# Redesigning a minibinder against a DUF6985 protein

The target is a DUF6985 domain-containing protein from Eubacteriales, and its sequence here may be one domain of a longer chain.

Target: MSKEKFLIWGRAFELNVQYDCYEDEDILPAQKVAFAFFKGEADHILNSDQEIKKYCLENNGAEIGEVIDNIFKYVIPVSIFVKRDEKKHVVAVMCNYKFDIEHGIALLFVNEKLVQIGSQDIVS

Starting minibinder, 66 residues: QDEDIDEDQQELYMMLWDLYDEAEEQQNQQQGQGNSESQQLIINLFKYYQRLVWSRWQERIRRRRQ

Structure prediction before any mutation:
């Protein structure tokens, strides 16, 4: 299992990298390329916590209040998930979420741009 | 029966997360001092629980990929 170092919202993590493969398939060359591009842009695209804070407040503002000072009170990155796609770079940051242990949070990036934040099921 | 998390497990997780936050804040206030035994126990339990949650996610992925 591959582990890679990331700086996410100002904190260092060593995260497992999981590739979305069919049972008896190897990692596709396109998936390796997708991860390489994601990793190369990671410091830029994982710098700001504004979007994840907005998501948490929209979904659990009643429990949180109006402001989040420390995002890690609610969200902790745990792994990188590289989807099986030969045409686009589809990579997600999978996180545990304080208010939904079962479904967590996924930040879905397409071609190194954040396109969706939702439950882990959005990466299916 | 199902692999779904029930409300008791969700509540326990949130309580453990609150304890972890308190332990982390106390460590920061002590300015680089080592953790107490109780703080370290809370940190270890929280990390263990996070790995359990992650394992359930991996199991769901495995079932869908079979």

The site spans several strands and their neighboring loops and short helices. Hydrophobic target residues such as Ile76, Val78, Phe81, Met94 and Ile101 lie among charged ones, including Arg11, Asp20, Lys98 and Glu102. The binder meets this surface with two helices.

Every structure and binding outcome here comes from computation, not experiment. Each design is made from, and compared with, the best so far, called the working design.

## W54F

Binder Trp54, in helix 2, rests against target Val78. With phenylalanine there, the modelled interaction stays about the same. The smaller ring touches target Gln18 and Ser79 instead, apparently an even trade. The starting sequence remains the working design.

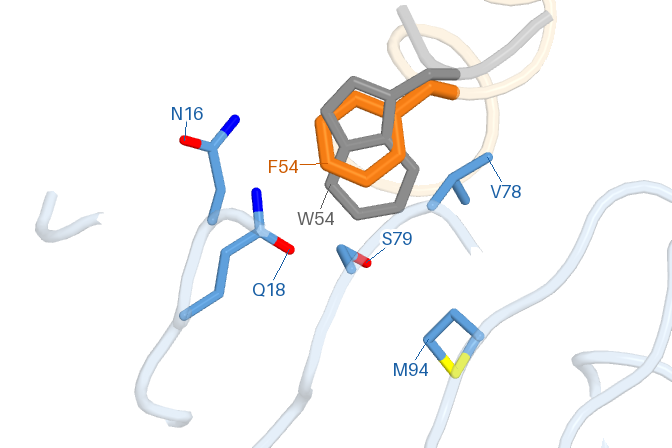
W54F, with the old side chain in gray, the new one in orange, and target residues including Gln18, Val78 and Ser79 in blue. Each close-up shows one of several predicted models, with close polar atoms joined by dashes; the text counts only contacts that most of the models share.

## Y13F/M14L

In helix 1, binder Tyr13 touches target Lys98 and Ile101, while binder Met14 touches target Lys98 and Phe99. Replacing both strengthens the modelled interaction, and this becomes the working design.

Phe13 now meets target Asn96 and Ile101, and Leu14 meets target Lys98 and Ile101. Elsewhere, binder Tyr20 and Asp21 gain contacts, while binder Gln10 loses its hydrogen bonds to the target backbone. Less polar side chains probably suit the surface around Ile101, though this design cannot separate the two replacements.

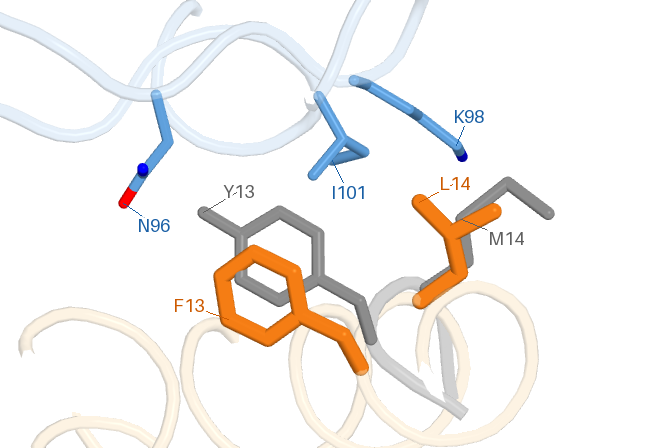
Y13F/M14L beside target Asn96, Lys98 and Ile101, with the old binder laid onto the new pose.

## D21E/E25Y

Binder Asp21, in helix 1, forms a salt bridge with target Arg11, hydrogen-bonds to Asn70 and touches Phe72. Binder Glu25 only grazes Arg11 and Asn70. The pair of replacements leaves the modelled interaction essentially unchanged. Glu21 repeats the aspartate's contacts, as its shared charge would suggest, and Tyr25 finds no lasting partner. Neither is kept.

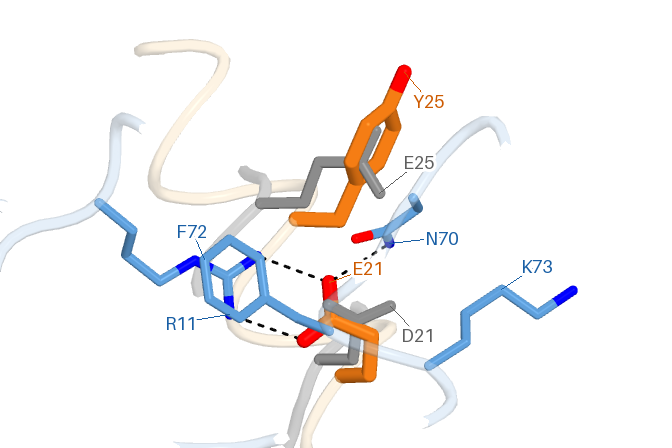
D21E/E25Y near target Arg11, Asn70, Phe72 and Lys73.

## F46I/Q58K

In helix 2, binder Phe46 leans on target Ile76, and binder Gln58 hydrogen-bonds to target Gln18. The modelled interaction gets much weaker, and the design is dropped. No reliable arrangement of the complex emerges, so there are no new contacts to inspect. Losing the ring, the hydrogen bond or both could be responsible.

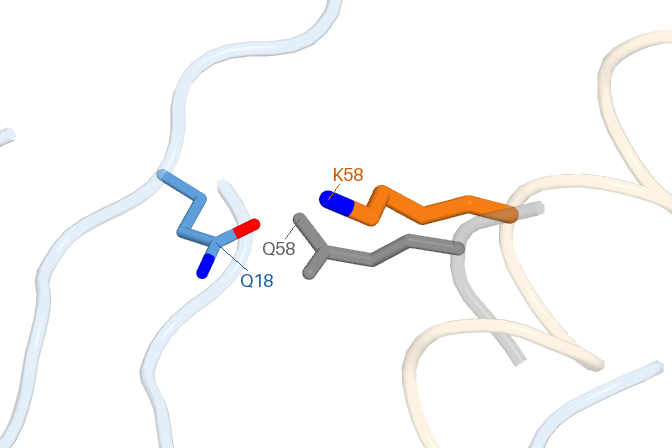
Q58K beside target Gln18.

## I61L/Q66N

Binder Ile61, late in helix 2, touches target Ser124, while the binder's terminal Gln66 has no regular partner. Little changes in the modelled interaction. Leu61 reaches target Phe81 as well as Ser124, and Asn66 stays free. Both replacements preserve the original chemistry, which may explain the tie, and neither is adopted.

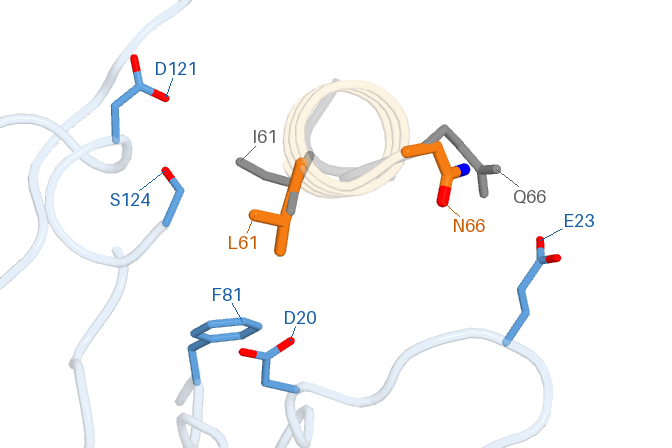
I61L/Q66N with target residues including Asp20, Phe81 and Ser124.

## I5L

Ile5, in the binder's opening loop, has no persistent target contact in the working design. Leucine makes no real difference to the modelled interaction, presumably because it is equally unengaged. Isoleucine stays.

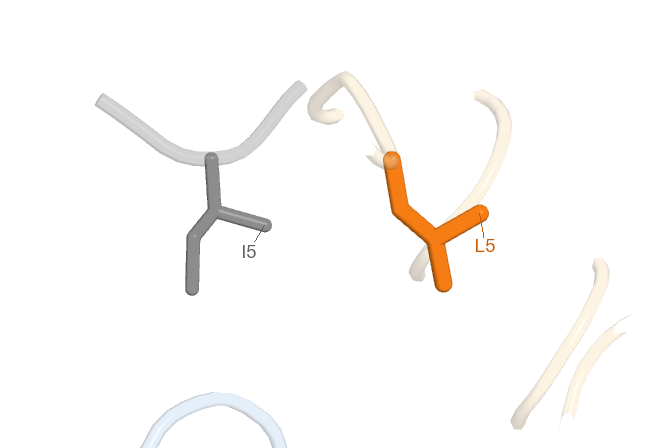
I5L, with the old binder laid onto the new pose and no target residue close enough to draw.

## F13Y

Binder Phe13 sits against target Asn96 and Ile101, and this replacement restores its original hydroxyl while keeping binder Leu14. The modelled interaction becomes far weaker, and the binder can no longer be placed with confidence. The hydroxyl may be costly to bury where phenylalanine fits. Tyrosine does dock in the starting design, alongside Met14, so the penalty may depend on its neighbor. Phe13 stays.

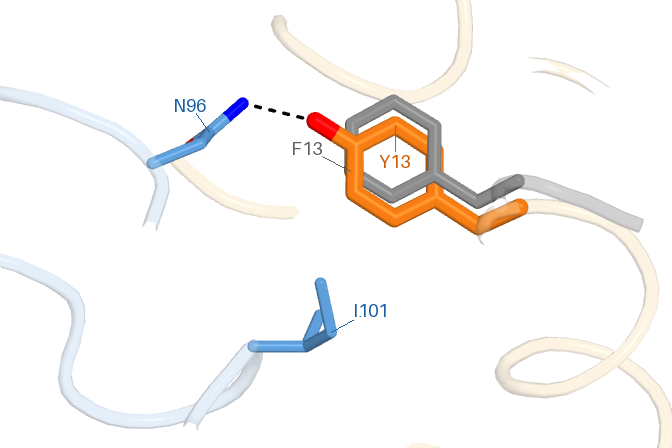
F13Y beside target Asn96 and Ile101.

## D21V/F46D

Binder Asp21 engages target Arg11, Asn70 and Phe72, and binder Phe46 covers target Ile76. Together these replacements weaken the modelled interaction sharply and are discarded. The complex has no dependable structure. A carboxylate is a poor match for Ile76, making position 46 a plausible cause, but Val21 may contribute too.

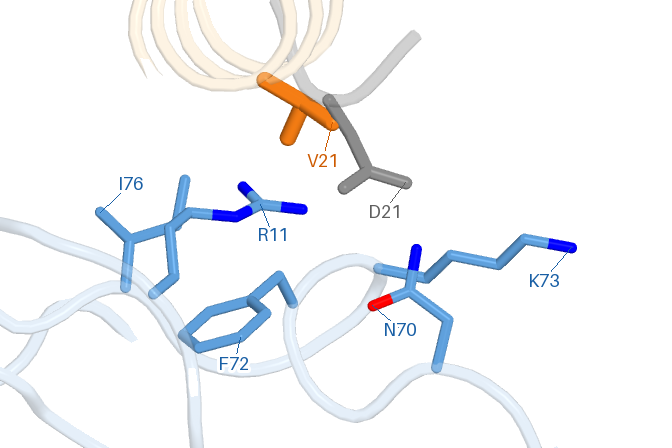
D21V near target Arg11, Asn70, Phe72, Lys73 and Ile76.

## I61Y

Binder Ile61, which touches target Ser124, now becomes tyrosine. The modelled interaction gets stronger. Tyr61 lies against target Asp20, Phe81 and Ser124 and hydrogen-bonds to Asp20, while binder Arg65 gains a hydrogen bond and packing with target Tyr22.

Leucine also reaches Phe81 without benefit, so the advantage probably comes from the aromatic ring, its hydroxyl or both. Tyr61 joins the working design.

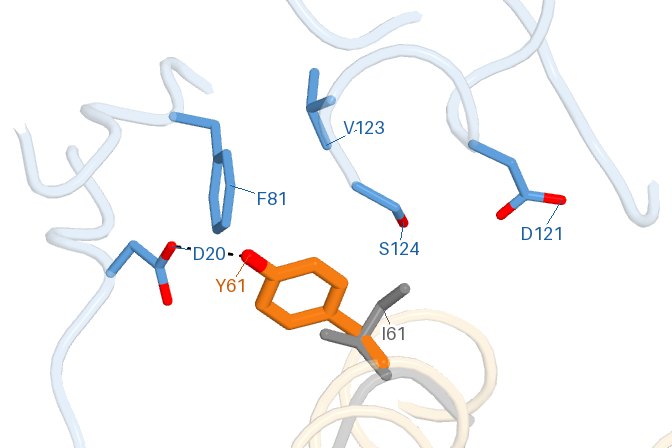
I61Y among target residues including Asp20, Phe81 and Ser124.

## Y20F/F46R

Binder Tyr20 in helix 1 and Phe46 in helix 2 both touch target Ile76. The result is a weaker modelled interaction. Phe20 has no stable contact, Arg46 only brushes Ile76, and binder Phe13 and Trp17 lose some of their contacts. Uncovering Ile76 may unsettle helix 1, although neither replacement can be singled out. Both are dropped.

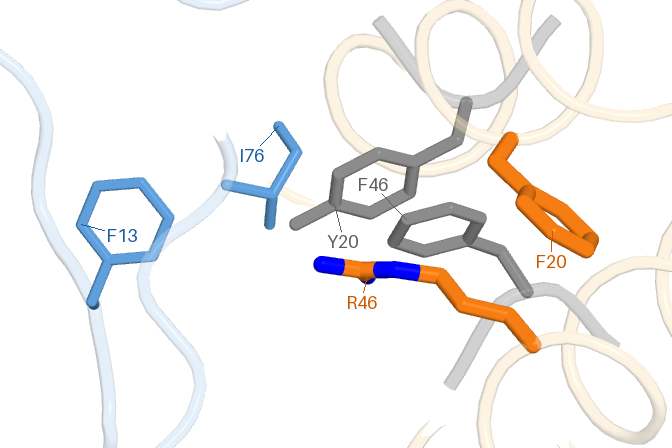
Y20F/F46R beside the target's Phe13 and Ile76.

## Q50E/R64T

In helix 2, binder Gln50 hydrogen-bonds to target Asn96 and the Pro77 backbone and touches Val78. Binder Arg64 forms a salt bridge with target Asp121. The modelled interaction is much weaker with these replacements, so neither is kept.

Glu50 retains only the Val78 contact, and Thr64 loses touch with the target. Glutamate lacks glutamine's hydrogen-bond donor, and threonine lacks arginine's reach and charge, so either could account for the loss.

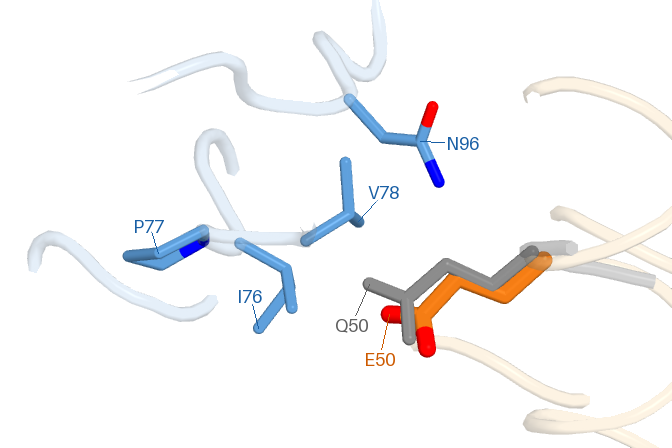
Q50E near target Ile76, Pro77, Val78 and Asn96.

## D4P

Asp4, in the binder's opening loop, sits close to the similarly charged target Glu102. With proline, the modelled interaction holds about level. Pro4 hardly reaches Glu102, suggesting that any repulsion relieved here is minor. The working design keeps Asp4.

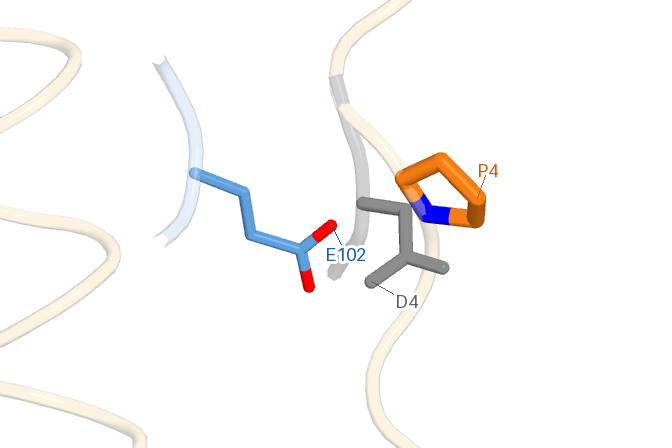
D4P beside target Glu102.

## E25V

In the current working design, binder Glu25 of helix 1 forms a salt bridge with target Arg11. Valine gives a modelled interaction of similar strength and is not adopted. Val25 merely skims target Asn70. The lost bridge seems dispensable, perhaps because binder Asp21 also pairs with Arg11.

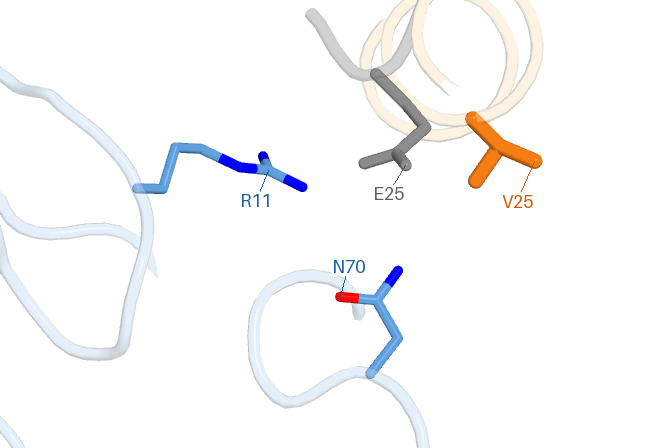
E25V near target Arg11 and Asn70.

## W57Y/Y61M

Binder Trp57, in helix 2, spreads over target Phe81, Met94, Gln120 and Val123 and hydrogen-bonds to Asp121. Binder Tyr61 engages target Asp20, Phe81 and Ser124. Replacing both makes the modelled interaction far weaker, and the old residues stay.

Tyr57 holds only Gln120, through packing and a backbone hydrogen bond, while Met61 scarcely meets the target. Neither covers Phe81, which suggests this patch needs broad rings, though each replacement's share is unknown.

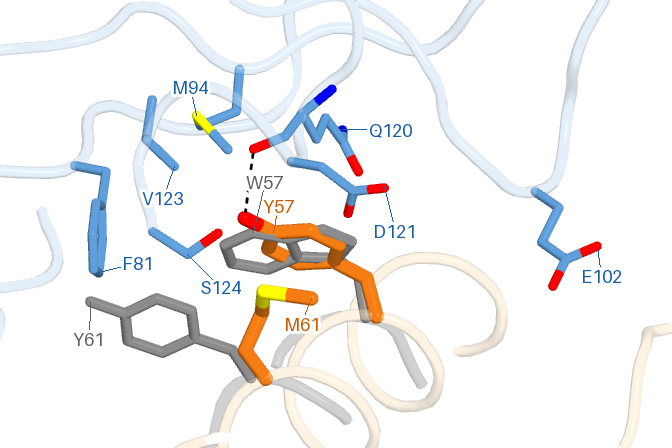
W57Y/Y61M with target residues including Phe81, Met94, Gln120 and Val123.

## F13N/Y61E

Binder Phe13 touches target Asn96 and Ile101, and binder Tyr61 bonds to target Asp20 beside Phe81 and Ser124. The modelled interaction weakens greatly, and the pair is rejected.

Asn13 still touches Ile101 and hydrogen-bonds to the target's Lys98 backbone, while Glu61 bonds to Ser124. These bonds apparently cannot make up for the lost rings, and Glu61 may also be repelled by Asp20. Binder Trp17 and Tyr20 lose contacts too.

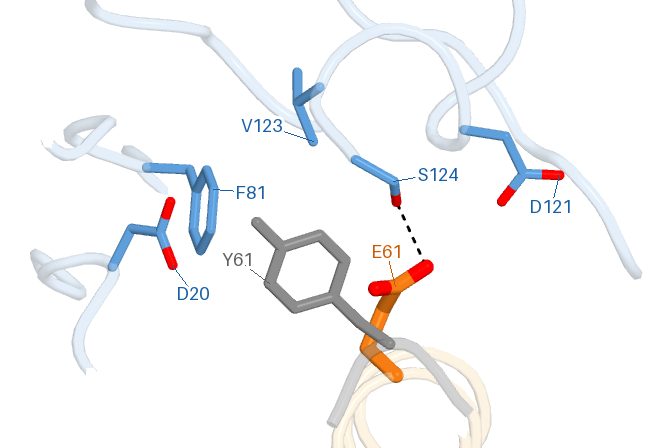
Y61E near target residues including Asp20, Phe81 and Ser124.

## D21I/W54F

Binder Asp21 contacts target Arg11, Asn70 and Phe72, and binder Trp54 now lies over target Val78, Ser79, Phe81 and Met94. The modelled interaction grows stronger, making this the working design.

Ile21 rests on target Phe72 and Lys73, and Phe54 on target Val78, Ser79, Met94 and Gln120. Binder Arg56 also gains a salt bridge with target Glu102. The helices may settle into a better fit. W54F alone is neutral in the starting sequence, so the gain could reflect Ile21, the combination or the replacements already carried forward.

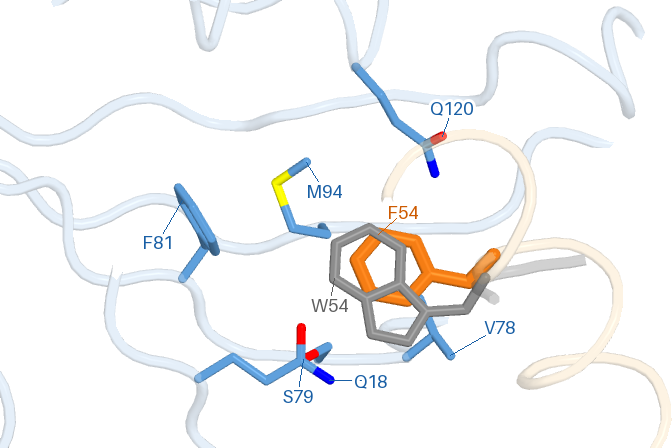
W54F among target residues including Val78, Ser79, Met94 and Gln120.

## I21E/S38R

Binder Ile21 touches target Phe72 and Lys73, while binder Ser38, in helix 2, has no consistent contact. The modelled interaction is about as strong as before, and the working design stands. Glu21 touches Phe72 and restores the links to target Arg11 and Asn70, and Arg38 remains unengaged. Position 21 seems able to use either hydrophobic packing or polar bonds.

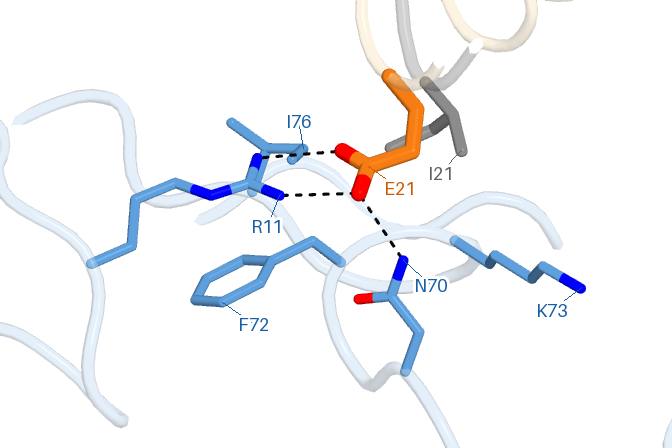
I21E near target Arg11, Asn70, Phe72, Lys73 and Ile76.

## R56H

Binder Arg56, in helix 2, lies against target Glu102 and forms a salt bridge with it. Histidine leaves the modelled interaction roughly where it was and is not carried forward. His56 only grazes Glu102, so this bridge seems to add little, perhaps because binder Arg60 pairs with the same glutamate.

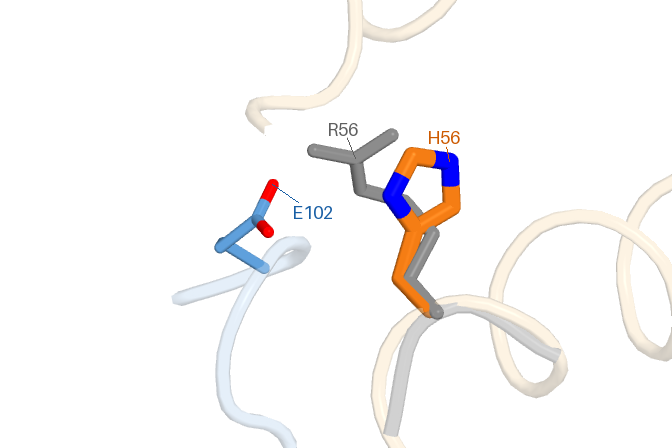
R56H beside target Glu102.

## Q10W/R60N

Binder Gln10, in helix 1, touches target Ile101, and binder Arg60, in helix 2, forms salt bridges with target Glu102 and Asp121. A much weaker modelled interaction follows, and the design is set aside.

Trp10 contacts Ile101 and Glu102, but Asn60 holds nothing, and binder Arg56 loses Glu102 as well. Leaving these acids with fewer positive partners is a likely cost, although the bulky tryptophan could also disturb the fit.

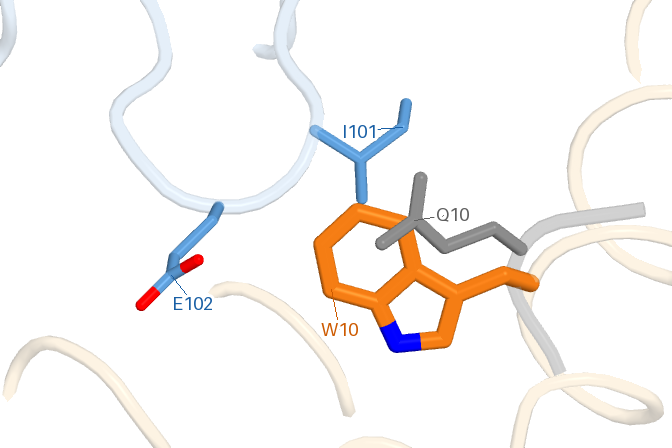
Q10W beside target Ile101 and Glu102.

## Y13F/M14L/D21I/W54F/I61Y

The best design overall carries these five replacements. Its modelled interaction is far stronger than the starting design's, and its interface is predicted with confidence.

Final sequence: QDEDIDEDQQELFLMLWDLYIEAEEQQNQQQGQGNSESQQLIINLFKYYQRLVFSRWQERYRRRRQ

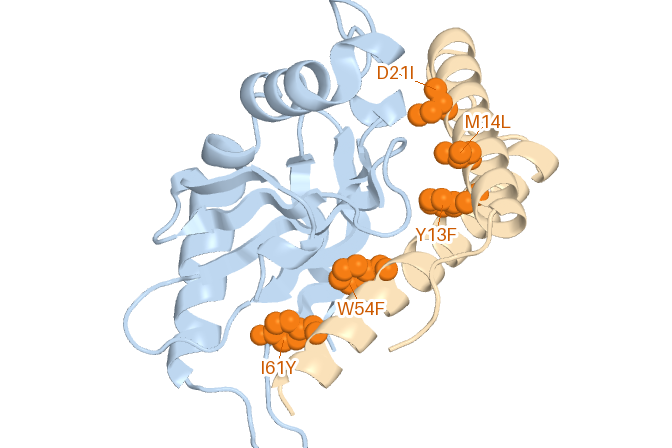
The whole final complex, with the target in pale blue, the binder in pale orange and the side chains that differ from the start as orange spheres.

## What this target wants from a binder

Along binder helix 1, the predictions favor phenylalanine at 13, with leucine at 14, against target Ile101. Binder Trp17 sits among target residues 72–76 and 96–98 and looks like an anchor, though it is never replaced. Binder position 21 accepts isoleucine or an acid.

Along helix 2, the clearest preference is tyrosine at 61, offering a ring to target Phe81 and a hydroxyl to target Asp20. Paired replacements also point, less certainly, to keeping the binder's Phe46 and Tyr20 over target Ile76, its Gln50 amide for hydrogen bonding, and its broad Trp57 ring. The same goes for binder Arg60 and Arg64, which face the acidic patch of target Glu102 and Asp121. Either aromatic tried at binder position 54 fits, with phenylalanine in the best design.

The predictions disfavor tyrosine at binder position 13 beside Leu14, along with designs that trade interface rings for small polar or charged side chains, or that remove Arg60 or Arg64. The replacements tried at binder positions 4, 5, 25, 38, 56 and 66 make little predicted difference.